# Modelling a minibinder against a TrfB repressor domain protein

The target is a TrfB transcriptional repressor protein domain-containing protein from an unclassified Massilia. No binder here has been made or assayed, so all structures and binding effects are predictions.

Target sequence: MRLKRLTLQDFDRLADGTRLKERAKQLAREVLVEGGTPTGVAARHGMTPQRVSLAVGVIEKAYFEDREGGFGWVSLDMDLPEKLALQLDELVKALKESKNESQVEQVTELLVNAVAKAKTQLG

Starting binder: MSLEELERELLRLVEEIFEEAGTRDDLVVAARDNGIEAVRRVRRGEMSLRDGKRVVQDLVAEAELILAEAKAANQ

Predicted complex (target, then binder):
């Protein structure tokens, strides 16, 4: 599973907890917040794409190691069994269209709890 | 070149660079961790030894550049 995008606020929260220098934070921000490619960002800054990918990787690691959570909407790449992927796609569309924030939070919490229970069944 | 020799090359180069910069620079830590993962992928048969060597060498070279830039900034 790969992290693709973050909101600016969530990016800044993660980045502030790292020991990246400001230049490296800017490289990662241009990828994860602004949607640039490592190659394109590297060219604009006169750096290697590898340097940019390393900076992005630091933020990605911080994201997956974060225990507090509380991030907004995030973009992730992952492979799912087809049946699950199709149901989640429909659910996500409904969550995005909902104007009832309380209901969105309740449905989200319900699913998080169901996933936690399912994980214990797998050992 | 053997997998054991690749591991020693990685450890030698990354440890030298890590001691000078790594505790204060998450880019160097990331380069080390990516190099370690490349060696593990070679061991698991997910990456060829030739490709693993190239990945490790490129990561070490990048870490050396980060270190050189840090030294220049302190002078």
């Amino acid at each position: 599973m790969r992290l693709k995008r973050l909101t600016l606020q969530d990016f800044d929260r993660l980045a502030d907890g790292t020991r990246l220098k400001e230049r490296a934070k800017q490289l990662a921000r241009e990828v994860l917040v602004e949607g640039g490619t490592p190659t394109g960002v590297a060219a604009r800054h006169g750096m290697t794409p590898q340097r940019v990918s390393l900076a992005v990787g630091v933020i990605e690691k911080a994201y997956f190691e974060d225990r507090e959570g509380g991030f907004g909407w995030v973009s992730l790449d992952m492979d799912l069994p087809e049946k699950l992927a199709l149901q989640l796609d429909e659910l996500v569309k409904a969550l995005k269209e909902s104007k009832n924030e309380s209901q969105v939070e309740q449905v989200t919490e319900l699913l998080v709890n169901a996933v936690a229970k399912a994980k214990t069944q797998l050992g | 070149m053997s997998l054991e020799e690749l591991e020693r090359e990685l450890l030698r180069l990354v440890e030298e660079i890590f001691e000078e910069a790594g505790t204060r620079d998450d880019l160097v830590v990331a380069a080390r961790d990516n190099g370690i993962e490349a060696v593990r992928r070679v061991r698991r048969g997910e990456m060829s030894l030739r490709d693993g060597k190239r990945v490790v060498q490129d990561l070490v070279a990048e870490a050396e550049l980060i270190l050189a830039e840090a030294k220049a900034a302190n002078q």

The binder, a 75-residue helical protein, docks mainly through helices 2 and 3. On helix 2, Leu27 rests against target Leu20, Ala24, Leu54 and Ala55, while Ala31 also meets Leu54. Binder Asp26 pairs with target Arg19, and Asp33 with target Lys61. On helix 3, Glu62, Ile66 and Glu69 gather around target Arg51.

Each mutant is built on and compared with the template, meaning the best design so far.

## 1. D25A

Binder Asp25, in the loop before helix 2, only grazes target Arg19 and Lys21. With D25A, the binder is predicted to be a far looser partner than the template. No reliable docking emerges. Such faint contacts do not explain this; the aspartate may shape the loop or complement the nearby positive charge.

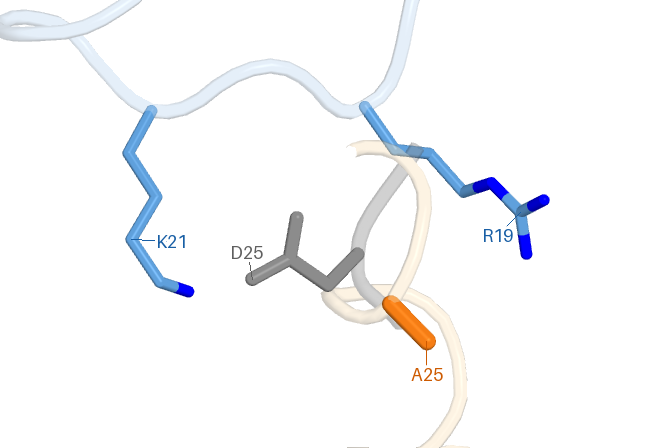
D25A overlaid on the template's pose near target Arg19 and Lys21, with the old side chain gray, the new one orange and target residues blue. The close-ups each come from a single predicted structure, whose polar contacts are dashed; the description keeps to bonds found in a majority of the models.

## 2. E62T

Binder Glu62 hydrogen-bonds to target Thr48 and lies against Arg51, forming a salt bridge. According to the prediction, the E62T mutant binds worse than the template. Threonine still touches Arg51 but makes neither polar link, probably because it is short and uncharged. Binder Ala31 and Ile66 also lose their packing.

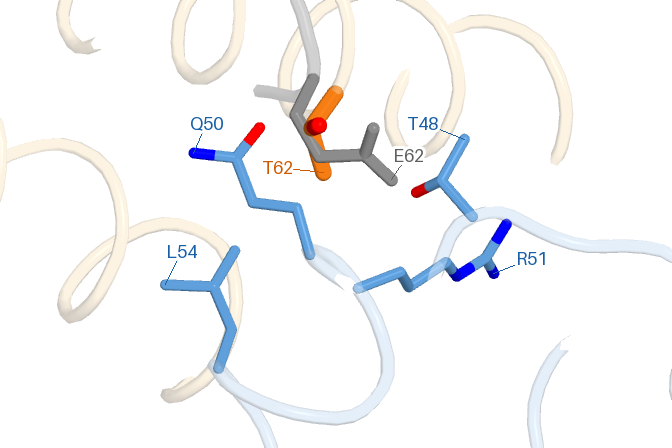
E62T with target Thr48, Gln50, Arg51 and Leu54.

## 3. R24E/I66M

Binder Arg24, in the loop, brushes target Arg19, and Ile66 leans on target Arg51. Carrying R24E/I66M, the binder is expected to attach more firmly, and it becomes the template. Glu24 forms a salt bridge with Arg19 and Met66 keeps the Arg51 contact, though binder Thr23 loses a backbone hydrogen bond to Arg19. Relief of charge repulsion or methionine's flexibility could help, but neither replacement is tried alone.

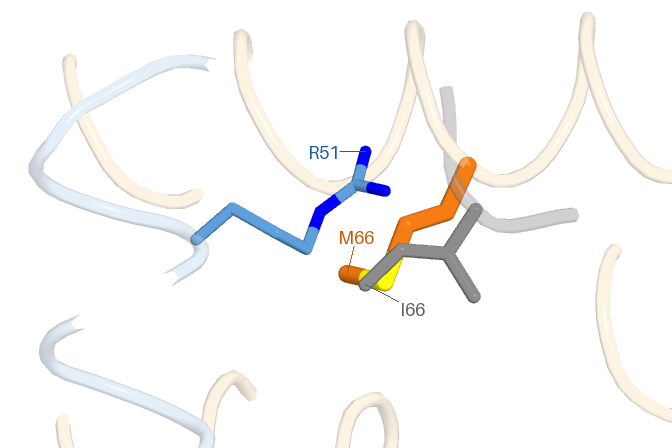
I66M with target Arg51.

## 4. L27F/D58W

Binder Leu27 fills the hydrophobic patch around target Leu20 and Leu54, while Asp58 on helix 3 skims target Gln50. With L27F/D58W, the modelled interaction is far weaker than the template's. The binder finds no dependable position. Either aromatic ring might crowd the interface.

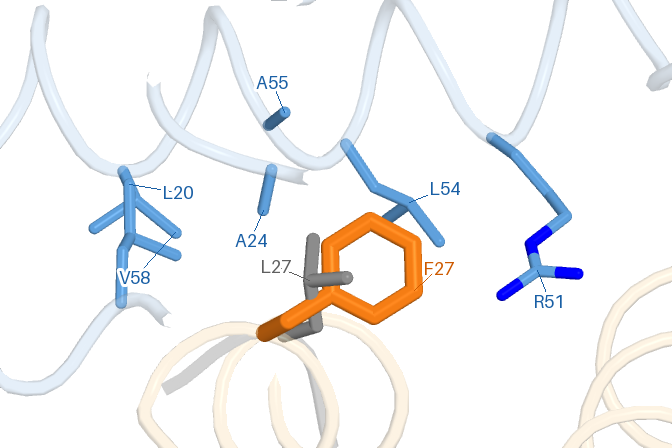
L27F with target Leu20, Ala24, Arg51, Leu54, Ala55 and Val58.

## 5. L27E/L59E

Binder Leu27 is replaced again, along with Leu59 on helix 3, which lightly touches target Gln50 and Leu54. The resulting binder is predicted to hold far more loosely than the template. Its placement is uncertain. Burying a carboxylate in the hydrophobic patch is a likely cost, although Glu59 may contribute.

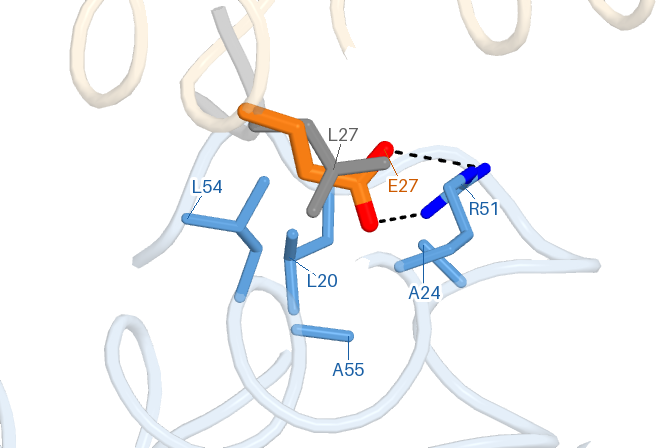
L27E with target Leu20, Ala24, Arg51, Leu54 and Ala55.

## 6. D26Y/L59Q

Binder Asp26 hydrogen-bonds to the backbone of target Arg19 and nestles against Arg19 and Val58; Leu59 sits at the edge of the interface. The prediction has D26Y/L59Q binding far worse than the template. Tyr26 lies against Arg19 and Leu20 without the hydrogen bond, and Gln59 only grazes Leu54. The ring may be a poor substitute for a compact hydrogen-bond acceptor, but the two effects cannot be separated.

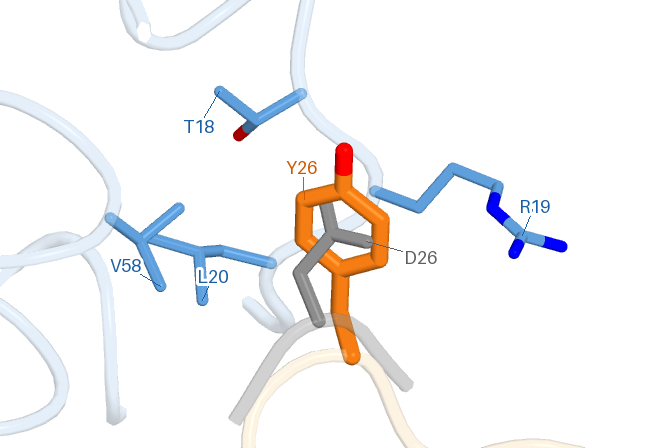
D26Y with target Thr18, Arg19, Leu20 and Val58.

## 7. D25N/L59E

Both binder residues make only light contact, Asp25 with target Arg19 and Lys21, and Leu59 with target Gln50 and Leu54. Carrying D25N/L59E, the binder is expected to attach less firmly. Asn25 keeps the faint contacts, and Glu59 gains a hydrogen bond to Gln50. That bond may not repay the loss of charge at 25 or of hydrophobic surface at 59.

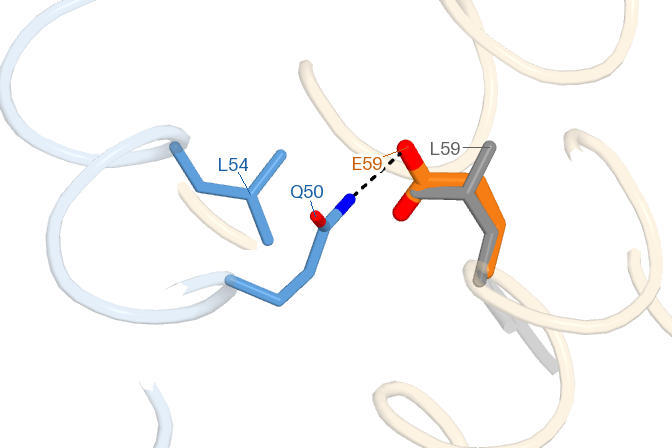
L59E with target Gln50 and Leu54.

## 8. K71R

Binder Lys71, late in helix 3, has no lasting contact with the target. With K71R, the computed interaction is stronger than the template's, and this mutant becomes the new template. Arg71 makes no lasting contact either, so the interface offers no direct explanation. An effect on the binder's own helix is possible.

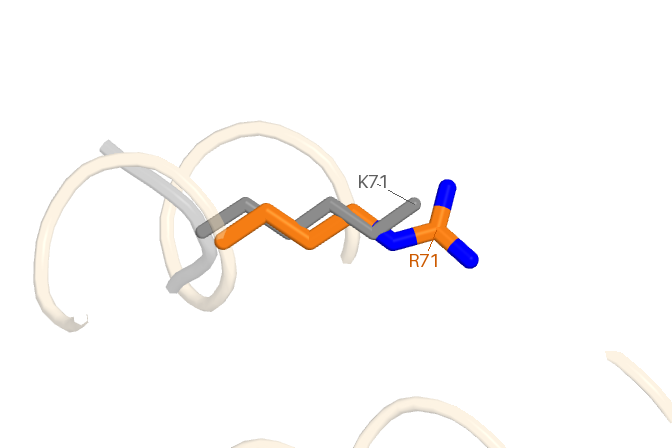
K71R, with no target residue close enough to draw.

## 9. A31M

Binder Ala31 sits against target Leu54. The A31M mutant is predicted to be about as tight a binder as the template, which is retained. Met31 keeps that contact, while binder Asp26 slips off target Val58. There seems to be room for a longer side chain, but no net benefit.

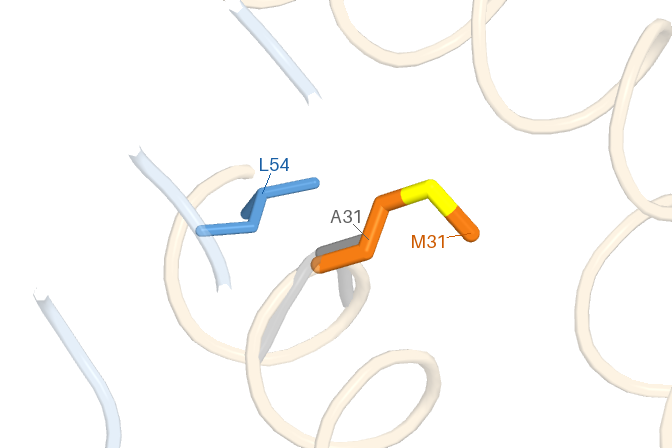
A31M with target Leu54.

## 10. E69I

Binder Glu69 forms a salt bridge with target Arg51. According to the prediction, E69I binds far worse than the template. No trustworthy complex results. Isoleucine cannot pair with the arginine, which suggests that Glu62 alone is not enough to secure this end of the interface.

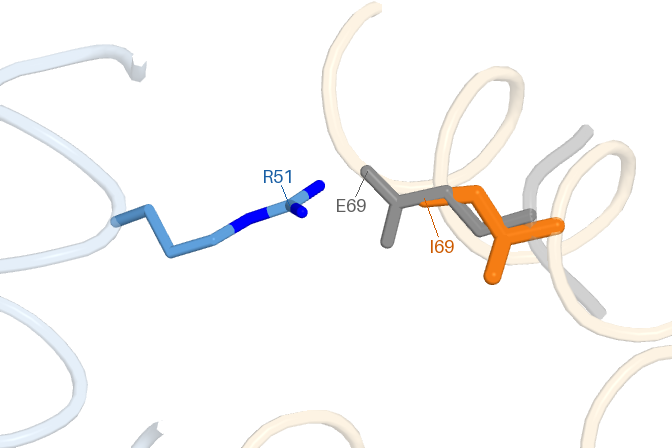
E69I with target Arg51.

## 11. A21D/A70L

Binder Ala21 on helix 1 and Ala70 on helix 3 have no persistent target contacts. Carrying A21D/A70L, the binder is expected to attach about as firmly as before, and the template stays. Asp21 forms a salt bridge with target Lys21, which Leu70 also brushes. Water may compete for such a peripheral ion pair, limiting its value.

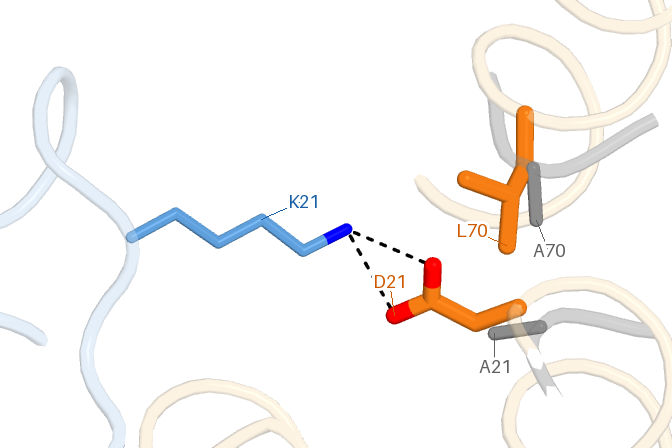
A21D/A70L with target Lys21.

## 12. E24Y

Binder Glu24 makes a salt bridge with target Arg19. With E24Y, the modelled interaction roughly matches that of the template, which is kept. Tyr24 lies against Arg19 instead, as aromatic rings often do with arginine. A negative charge therefore appears optional here.

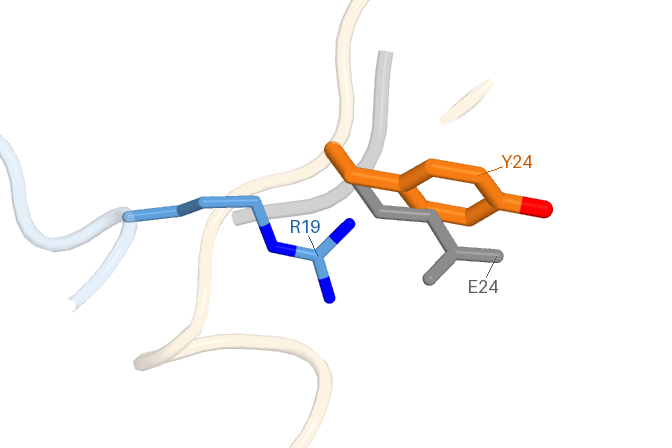
E24Y with target Arg19.

## 13. R54Q/E64K

Binder Arg54 and Glu64, both on helix 3, make no sustained contact with the target. The R54Q/E64K mutant is predicted to bind about as tightly as the template and is not adopted. Neither new side chain engages the target, which probably explains the tolerance.

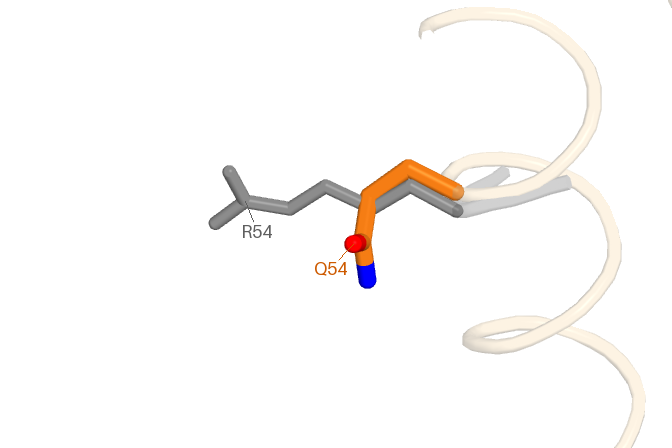
R54Q, with no target residue near enough to show.

## 14. L27M/A31I

In the current template, binder Leu27 contacts target Leu20, Arg51, Leu54 and Ala55, and Ala31 contacts Leu54. The prediction has L27M/A31I binding much like the template, which stays. Met27 keeps those partners and adds target Ala24, while Ile31 remains on Leu54. Binder Leu59 and Glu62 lose their packing against target Leu54 and Gln50, respectively. Flexible methionine seems to adapt to the patch, with gains and losses perhaps cancelling.

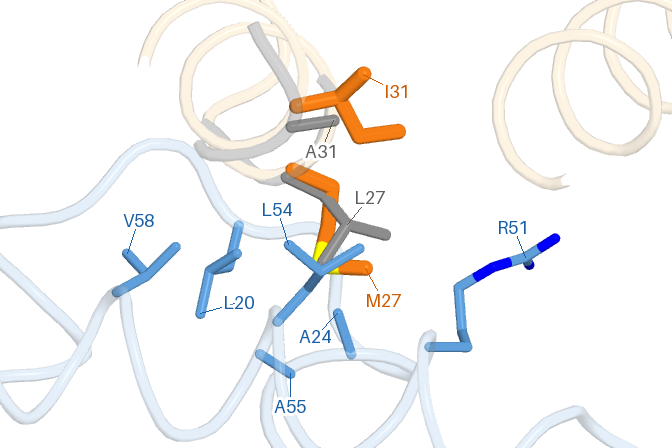
L27M/A31I with target Leu20, Ala24, Arg51, Leu54, Ala55 and Val58.

## 15. L27I/E69Y

Binder Leu27 occupies the hydrophobic patch, and Glu69 pairs with target Arg51. Carrying L27I/E69Y, the binder is expected to attach far less firmly. The model settles on no clear arrangement. Given mutant 10, losing Glu69 could suffice, so the fit of β-branched isoleucine at 27 remains unknown.

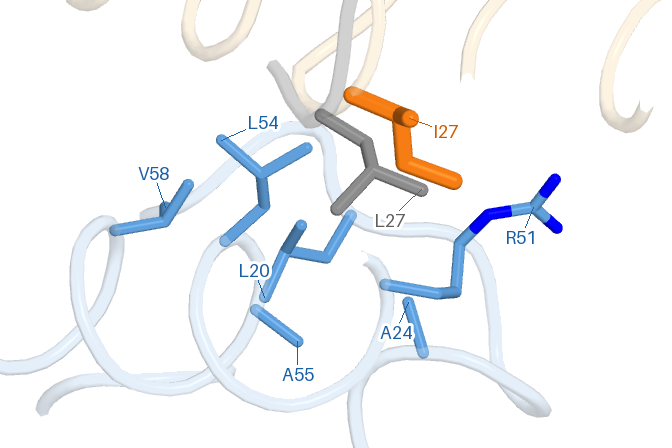
L27I overlaid on the template's pose, with target Leu20, Ala24, Arg51, Leu54, Ala55 and Val58.

## 16. D26H/A30T

Binder Asp26 now holds target Arg19 through backbone hydrogen bonding and a salt bridge, and also touches Val58. Binder Ala30 just reaches target Leu54 and Val58. With D26H/A30T, the computed interaction is far weaker than the template's. No convincing binding mode appears. As in mutant 6, a ring displaces the aspartate, a plausible cause, though threonine could also crowd the site or strain helix 2.

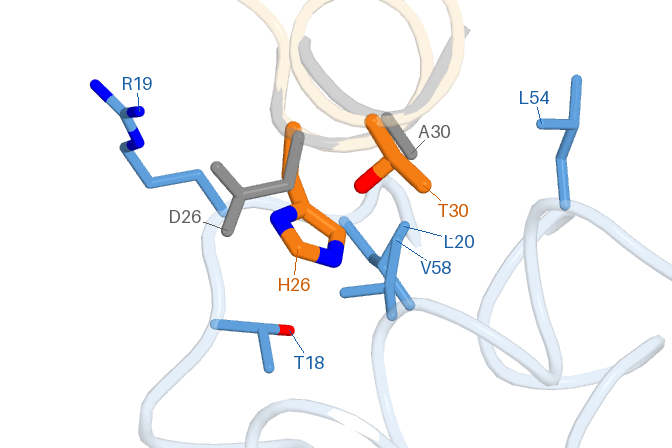
D26H/A30T overlaid on the template's pose, with target Thr18, Arg19, Leu20, Leu54 and Val58.

## The resulting design

The best design is mutant 8, carrying R24E/I66M/K71R. It is predicted to bind far better than the starting binder, and its interface is modelled with confidence.

Final sequence: MSLEELERELLRLVEEIFEEAGTEDDLVVAARDNGIEAVRRVRRGEMSLRDGKRVVQDLVAEAELMLAEARAANQ

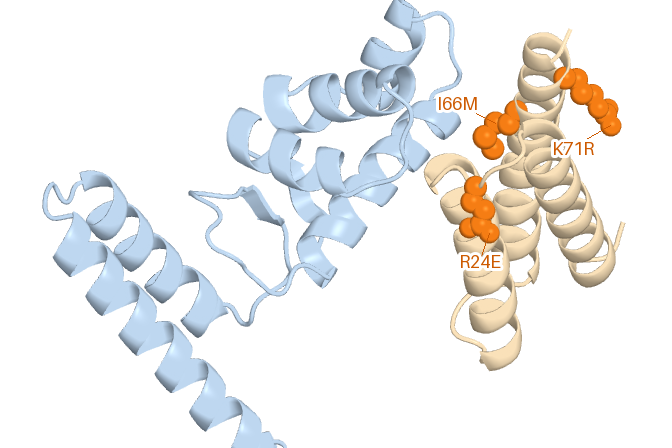
The final complex, with the target pale blue, the binder pale orange and side chains that differ from the start as orange spheres.

## What this target wants

The predictions favor a hydrophobic center flanked by acidic side chains. At the center, binder position 27 suits leucine, or methionine as tried alongside Ile31, against target Leu20, Leu54 and Ala55. Binder Ala31 and Leu59 border target Leu54, and position 31 accepts larger nonpolar residues without predicted gain.

On one flank, the predictions favor binder Asp26 against target Arg19, with Asp25 beside it and glutamate or tyrosine at 24. On the other, they favor Glu62 and Glu69 around target Arg51, with Met66 between them. Binder Asp33 pairs with target Lys61 but is never varied, and Arg71 is favored for reasons the contacts do not reveal.

The clearest changes to avoid are those that remove the acids at 25, 62 or 69. Rings at 26, phenylalanine or glutamate at 27, and polar residues at 59 also look unfavorable, although each is seen only alongside another replacement.